A minibinder for an archaeal dihydroneopterin aldolase/epimerase domain-containing protein

The starting design is a 73-residue helical minibinder that lays its first helix across a sheet of the target, an archaeal dihydroneopterin aldolase/epimerase domain-containing protein. Every structure and binding outcome here comes from computation, and nothing has been measured.

Target: MDTAEFESQLLQKVGFSLTTLQLRNYIVDMEIGVLEEEQGVTQRIRFDVDIFISGASVPDEDEIDRVLDYDFIRSKINEKVRGVRTNLLESLVGDLIDSLLIPFEAVAASVTATKLDIYDDGSEIGCKMMRLSD

Starting design: RRRRRRSASSERRDRERAAAAFLMLRSVEDDPERAAAMIRALLRTPRLSPEAKELLRELIRAGMPEFAEVADQ

Modelled complex:
Amino acid sequence: MDTAEFESQLLQKVGFSLTTLQLRNYIVDMEIGVLEEEQGVTQRIRFDVDIFISGASVPDEDEIDRVLDYDFIRSKINEKVRGVRTNLLESLVGDLIDSLLIPFEAVAASVTATKLDIYDDGSEIGCKMMRLSD
Amino acid sequence: RRRRRRSASSERRDRERAAAAFLMLRSVEDDPERAAAMIRALLRTPRLSPEAKELLRELIRAGMPEFAEVADQ
Repeated sequence: MDTAEFESQLLQKVGFSLTTLQLRNYIVDMEIGVLEEEQGVTQRIRFDVDIFISGASVPDEDEIDRVLDYDFIRSKINEKVRGVRTNLLESLVGDLIDSLLIPFEAVAASVTATKLDIYDDGSEIGCKMMRLSD
Repeated sequence: RRRRRRSASSERRDRERAAAAFLMLRSVEDDPERAAAMIRALLRTPRLSPEAKELLRELIRAGMPEFAEVADQ
């Protein structure tokens, strides 16, 4: 069963549309990590983010689109990048998810943060966290 | 006798949260150990109502049948 079939079955089950706002391949330079070679230097971190938005009960929610547009996700990432240095990817991702779920329209979020410069062979290592709102 | 009633808003919230949880599970379905662990965590979380958990089980049985046994625990 392809993705379109799953979406049709899911919509039938929930009776509503479910909107996902996505950010893909957003790469920033930041300090992070506990390894000695990571101290005092930046490395490239790639962020891939989904926010799942409630949309079915309020057809005229243009303001939701304005609040949770693509700049919202980048803005929250940039705030974390400019803030106090974080040692663990898990802490960074958890803090970011908490920020993304503040709007009441957000039903859930998924964040992947990937270190791009750790290995010489093109291997990457990252942390993915997914969380439902309260 | 009368069952505890849920509002239409609460029922919509249950459906949306189950759908979001299911879509998040599909994003890791090619990592069976992680998918199974996430299913167990989602079915234990207080952040999902019993109704949302049952809908999630139905979605897993239909869309991720290789994990049906984990979902039925």

From that helix, Ala20, Leu23 and Met24 gather on the target's Phe52, with hydrogen-bonding residues on either side. The binder's second helix and following loop meet the target's Met130, Leu132 and Asp134, while its third helix reaches the target's Leu10.

Each design below alters the baseline, meaning the best design so far. Replaced residues always belong to the binder, and the residues they touch belong to the target.

1. The first design has lysine in place of Arg47, a loop residue that hydrogen-bonds to the Leu132 backbone and forms a salt bridge with Asp134. Is it expected to keep, gain or lose binding? It is predicted to gain a great deal, and becomes the baseline. Lys47 preserves both interactions and also packs against Leu132, although the binder's Arg13 loses its bond to the Asp134 backbone. The slimmer lysine probably lies along the leucine more easily while still delivering a positive charge.

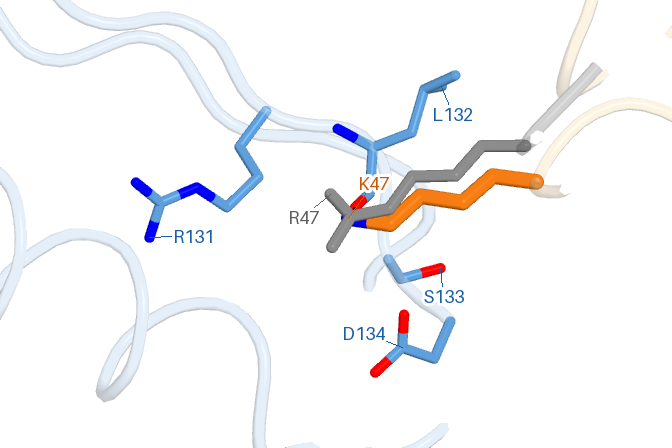
Lysine in place of Arg47 near the target's Leu132 and Asp134, with old side chains gray, new ones orange and target residues blue in all close-ups. Only one of the repeated predictions is pictured each time, with dashes for its possible hydrogen bonds; the text goes by what most predictions agree on, which may be fewer bonds.

2. In the third helix, isoleucine stands in place of Leu59, which packs on Leu10, and glycine in place of Ala62, which grazes Phe6 and Leu10. Does this design match, exceed or fall short of the baseline? Its predicted binding falls short. Ile59 still meets Leu10, and Gly62 brushes only Phe6. The contacts change too little to explain the loss, though both new residues favor helices less than the old ones.

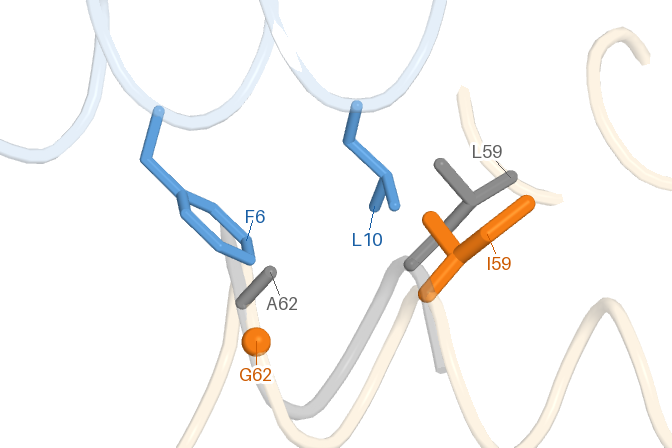
Isoleucine in place of Leu59 and glycine in place of Ala62, by the target's Phe6 and Leu10.

3. The first helix takes serine in place of Arg17, which packs on Val107 and hydrogen-bonds to Ser133, and tyrosine in place of Ala20, which rests on Phe52. Is binding left unaffected? No, predicted binding drops sharply, and no reliable bound arrangement emerges. Serine may be too short to reach arginine's partners, and tyrosine too large to fit against the sheet; either could be responsible.

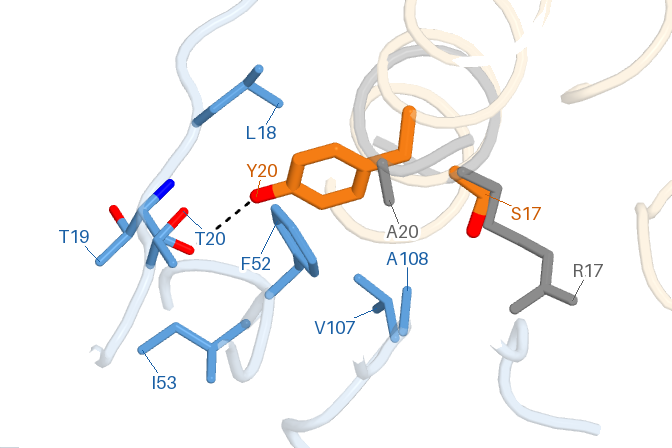
Tyrosine in place of Ala20 and serine in place of Arg17, with the target's Leu18, Phe52 and Val107.

4. Farther along that helix come asparagine in place of Arg26, which forms a salt bridge with Glu7, and tyrosine in place of Ser27, which hydrogen-bonds to Lys128. Is it true that this design binds less tightly? No, computed binding is roughly equal, and the baseline stays. Tyr27 hydrogen-bonds to Asp50 and packs on Phe52, Ser110, Lys128 and Met130, while Asn26 only skims Thr3 and Phe6. Better coverage of the sheet may offset the lost salt bridge.

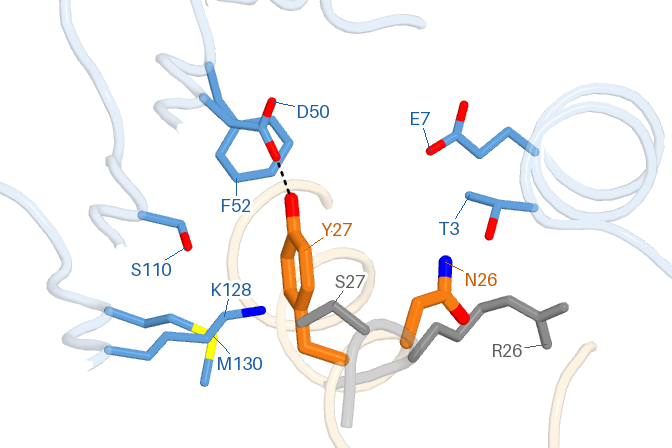
Tyrosine in place of Ser27 and asparagine in place of Arg26, with the target's Glu7, Asp50, Phe52 and Lys128.

5. This design has valine in place of Ala19, a first-helix residue just touching Leu18, and glutamine in place of Ser27, the partner of Lys128. Would it be preferred over the baseline? Yes, it is predicted to bind better and becomes the new baseline. Val19 packs on Leu11 and Leu18. Gln27 hydrogen-bonds to Asp50, Ser110 and Lys128 and lies against Met130, while the binder's Arg13 gains backbone bonds to Phe104 and Ala106. Valine's added nonpolar surface and glutamine's longer polar reach could both contribute.

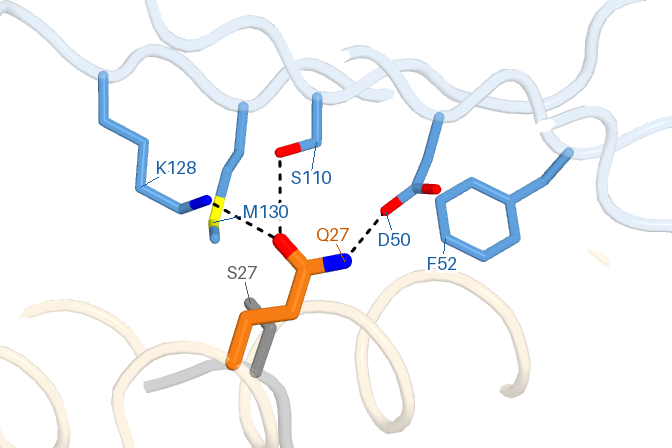
Glutamine in place of Ser27, with the target's Asp50, Ser110, Lys128 and Met130.

6. The first helix receives glutamine in place of Arg13, which bonds to Phe104, Ala106 and Ser133 and packs on Val107, and tryptophan in place of Arg26, which pairs with Glu7. Does binding go down? Yes, in the prediction it does. Gln13 makes no lasting contact, whereas Trp26 packs on Thr3, Phe6 and Glu7 and hydrogen-bonds to the last. The ring's new packing apparently cannot make up for the interactions of the two arginines.

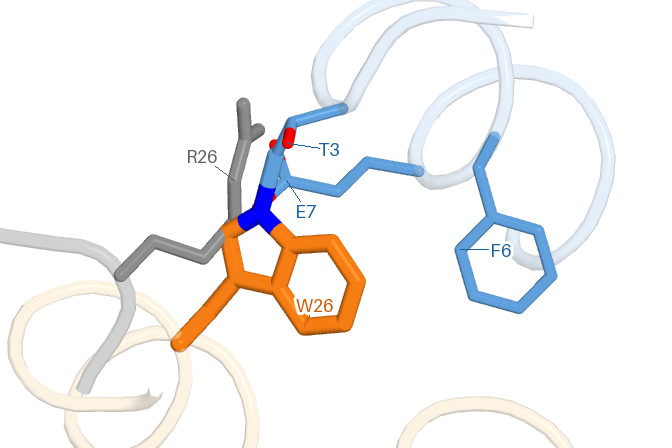
Tryptophan in place of Arg26, with the target's Thr3, Phe6 and Glu7.

7. Also in the first helix, glutamine goes in place of Glu16 and tyrosine in place of Met24. Glu16 hydrogen-bonds to Ser54 and the Gly55 backbone and packs on Phe16, Leu18 and Val107; Met24 covers Phe52, Ala108, Ser110 and Met130. Is binding likely to hold, grow or weaken? It is predicted to weaken greatly, with no dependable placement on the target. A rigid ring may not fit where flexible methionine does, but the glutamine's share is unknown.

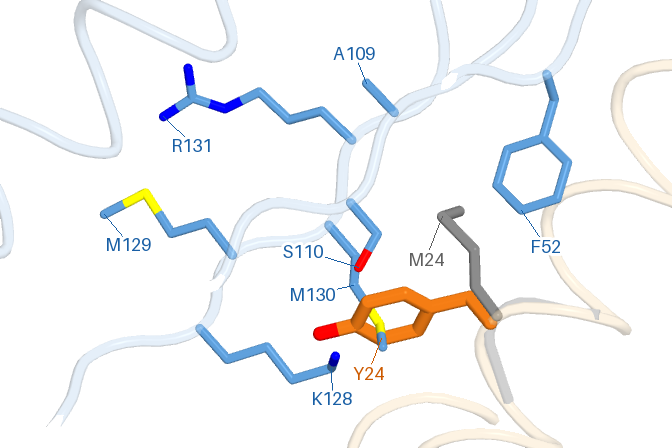
Tyrosine in place of Met24, laid onto the earlier design's pose, with the target's Phe52, Ser110 and Met130.

8. The only replacement here is leucine in place of Ala20, which faces Phe52 from the middle of the first helix. Does the design retain, surpass or fall below the baseline's binding? It is computed to fall far below, and its position on the target is uncertain. The helix probably sits too close to the sheet for a larger side chain, which would also fit the result with tyrosine in design 3.

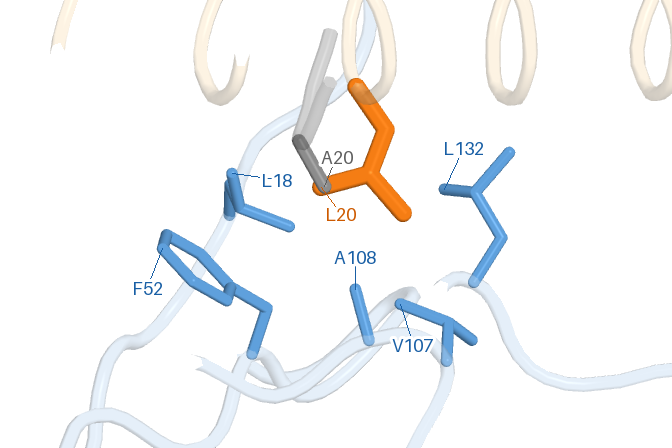
Leucine in place of Ala20, with the target's Leu18, Phe52, Val107 and Leu132.

9. This design combines glycine in place of Glu16, the partner of Ser54 and Gly55, with valine in place of Leu59, which rests on Leu10. Would binding be unaffected? Yes, predicted binding is essentially unchanged, and the baseline stands. Gly16 only grazes Phe16, Leu18 and Val107, and Val59 still packs on Leu10. The binder's Arg13 adds contacts with Phe104 and Asp134, perhaps compensating. Glutamate's hydrogen bonds thus seem dispensable in this setting.

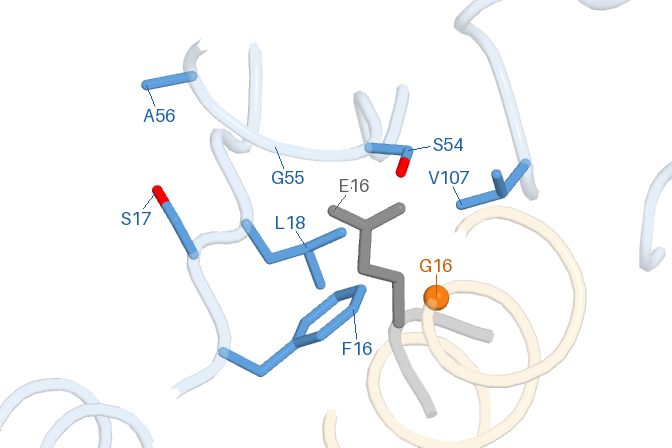
Glycine in place of Glu16, with the target's Phe16, Leu18, Ser54 and Val107.

10. The loop takes arginine in place of Lys47, which packs on Leu132, bonds to its backbone and pairs with Asp134. True or false: this design binds less tightly? True, according to the prediction. Arg47 keeps the salt bridge but loses both interactions with Leu132. As in design 1, the charge is the same either way, so lysine's advantage probably lies in its shape.

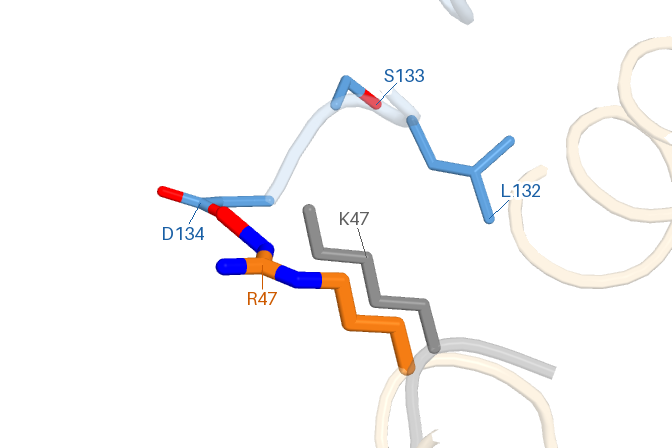
Arginine in place of Lys47, with the target's Leu132, Ser133 and Asp134.

11. Next come asparagine in place of Glu16, which bonds to Ser54 and Gly55, and glutamate in place of Thr45, a loop residue with no persistent target contact. Does this design engage the target better? No, the baseline is predicted to bind far better. Asn16 packs on Leu18 and Val107 without the hydrogen bonds, and Glu45 brushes Leu132. Since design 9 tolerates losing those bonds, they are an incomplete explanation. An unpaired amide or a new negative charge by nonpolar surface may be costly.

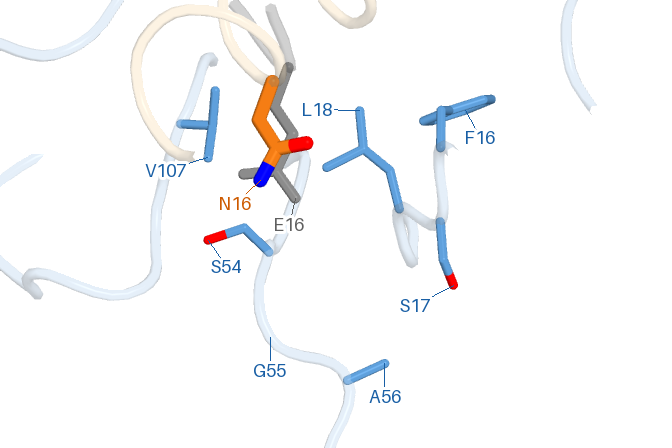
Asparagine in place of Glu16, with the target's Leu18, Ser54, Gly55 and Val107.

12. This design carries histidine in place of Lys47, the loop's link to Leu132 and Asp134, and valine in place of Ala62, which packs on Phe6 from the third helix. Does binding decline? Yes, modelled binding goes down. His47 holds no steady contact, and Val62 only skims Phe6. Histidine is shorter and mostly uncharged, so it probably cannot supply the salt bridge, though the valine may also matter.

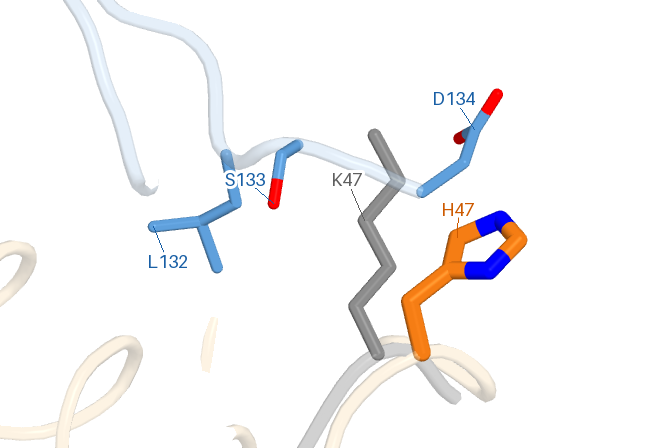
Histidine in place of Lys47, with the target's Leu132, Ser133 and Asp134.

13. Early in the first helix, tyrosine goes in place of Arg12, which packs on Phe16, and threonine in place of Arg13, which bonds to Phe104, Ala106 and Ser133. Should we expect binding to be kept, gained or lost? The prediction is a loss. Tyr12 packs on Gly55 and Ala56, while Thr13 has no stable partner. Together with design 6, this suggests that position 13 benefits from arginine's reach, although neither design isolates it.

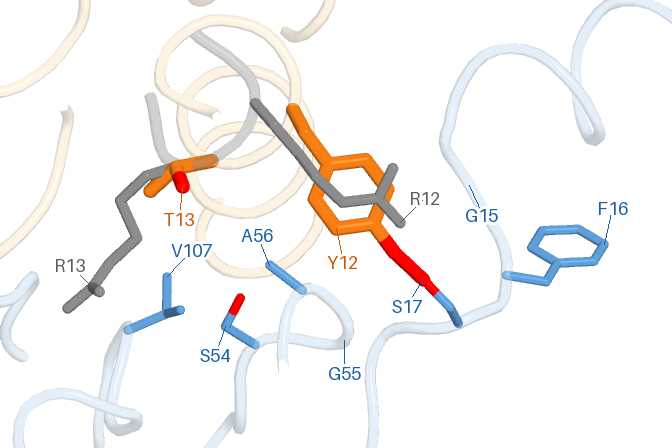
Tyrosine in place of Arg12 and threonine in place of Arg13, with the target's Phe16, Gly55, Ala56 and Val107.

14. Here aspartate stands in place of Met24, which spreads over Phe52, Ala108, Ser110 and Met130, and leucine in place of Met38, a second-helix residue resting on Met130. Does binding equal, exceed or trail the baseline's? It is predicted to trail badly, with no trustworthy model of the complex. Burying a short, charged side chain on a largely nonpolar patch is a plausible cause, though this pair alone cannot establish it.

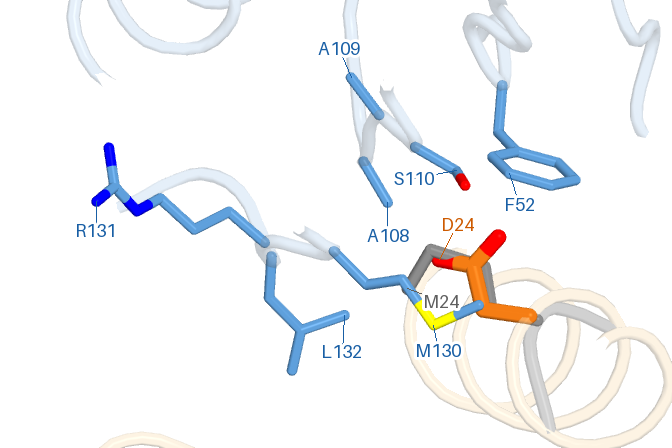
Aspartate in place of Met24, laid onto the earlier design's pose, with the target's Phe52, Ala108 and Met130.

15. The replacements are phenylalanine in place of Leu23, which meets Phe52 from the first helix, and arginine in place of Leu59, which meets Leu10 from the third. Is binding undisturbed? No, computed binding falls steeply, and the binder finds no convincing position. The ring may crowd Phe52, or the charge may suit Leu10 poorly; the two effects cannot be separated.

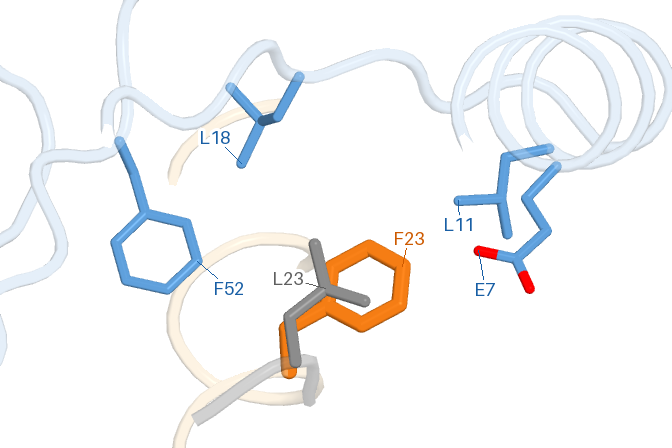
Phenylalanine in place of Leu23, with the target's Leu11, Leu18 and Phe52.

16. This design pairs leucine in place of Ala20, over Phe52, with glutamate in place of Leu59, against Leu10. Is it true that it binds less tightly? Yes, it is predicted to bind far less tightly. Leu20 packs on Leu18, Phe52, Val107, Ala108 and Leu132, but the binder's Arg13 loses Phe104, Ala106 and Val107. Glu59 only grazes Leu10 and Lys13. Leucine's many contacts may come at the price of shifting the helix, while glutamate gives up nonpolar packing.

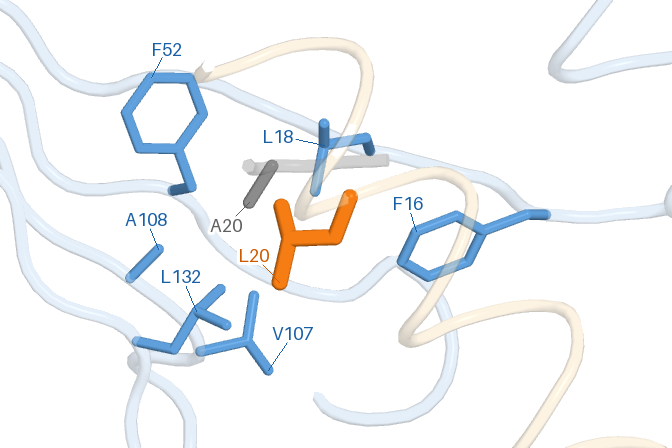
Leucine in place of Ala20, with the target's Leu18, Phe52, Val107, Ala108 and Leu132.

17. The second helix takes leucine in place of Met38, which packs on Met130, and phenylalanine in place of Leu42, which just reaches Leu132. Would this design be preferred? Yes, it is predicted to bind better and becomes the baseline. Phe42 packs on Leu132, and although Leu38 only brushes Met130, the binder's Val28 now packs there. The larger ring probably fills a gap, though the replacements act together. The presence of Leu38 here also points toward aspartate as the trouble in design 14.

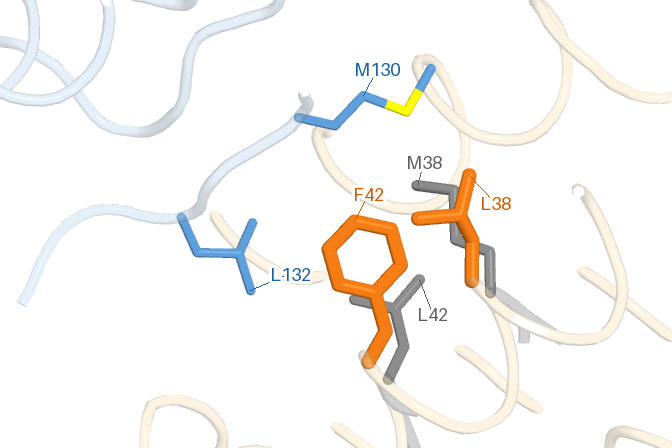
Phenylalanine in place of Leu42 and leucine in place of Met38, with the target's Met130 and Leu132.

Design 17 is the best overall. It carries Val19, Gln27, Leu38, Phe42 and Lys47, has a confidently modelled interface, and is predicted to bind far better than the starting design.

Final design: RRRRRRSASSERRDRERAVAAFLMLRQVEDDPERAAALIRAFLRTPKLSPEAKELLRELIRAGMPEFAEVADQ

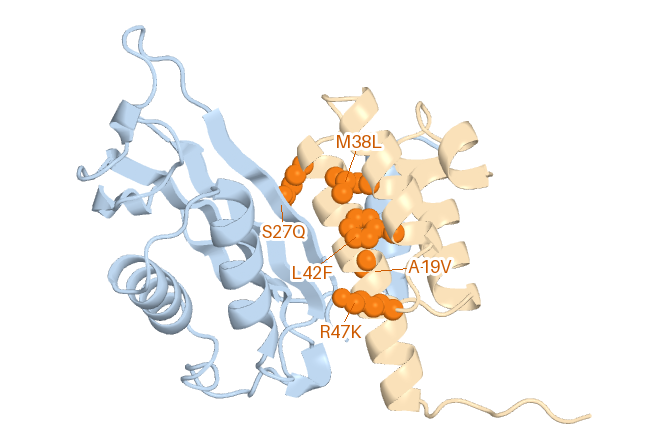
The final complex, with the target pale blue, the binder pale orange and side chains that differ from the start as orange spheres.

For this target, the predictions favor a close nonpolar fit over its Phe52, made by a small alanine at binder position 20, leucine at 23 and flexible methionine at 24. Around that center they favor valine at 19 against the target's Leu18, phenylalanine at 42 against its Leu132, and an aliphatic side chain at 59 against its Leu10. At the edges they favor long polar side chains: arginines at 13 and 17 near the target's Val107, glutamine at 27 for its Asp50, Ser110 and Lys128, and lysine at 47 for its Leu132 and Asp134.

The predictions disfavor extra bulk at 20 and arginine at 47, each shown by a single replacement. Less certainly, because the replacements come in pairs, they disfavor rings at 23 or 24, charges at 24 or 59, shorter side chains at 13, and histidine at 47.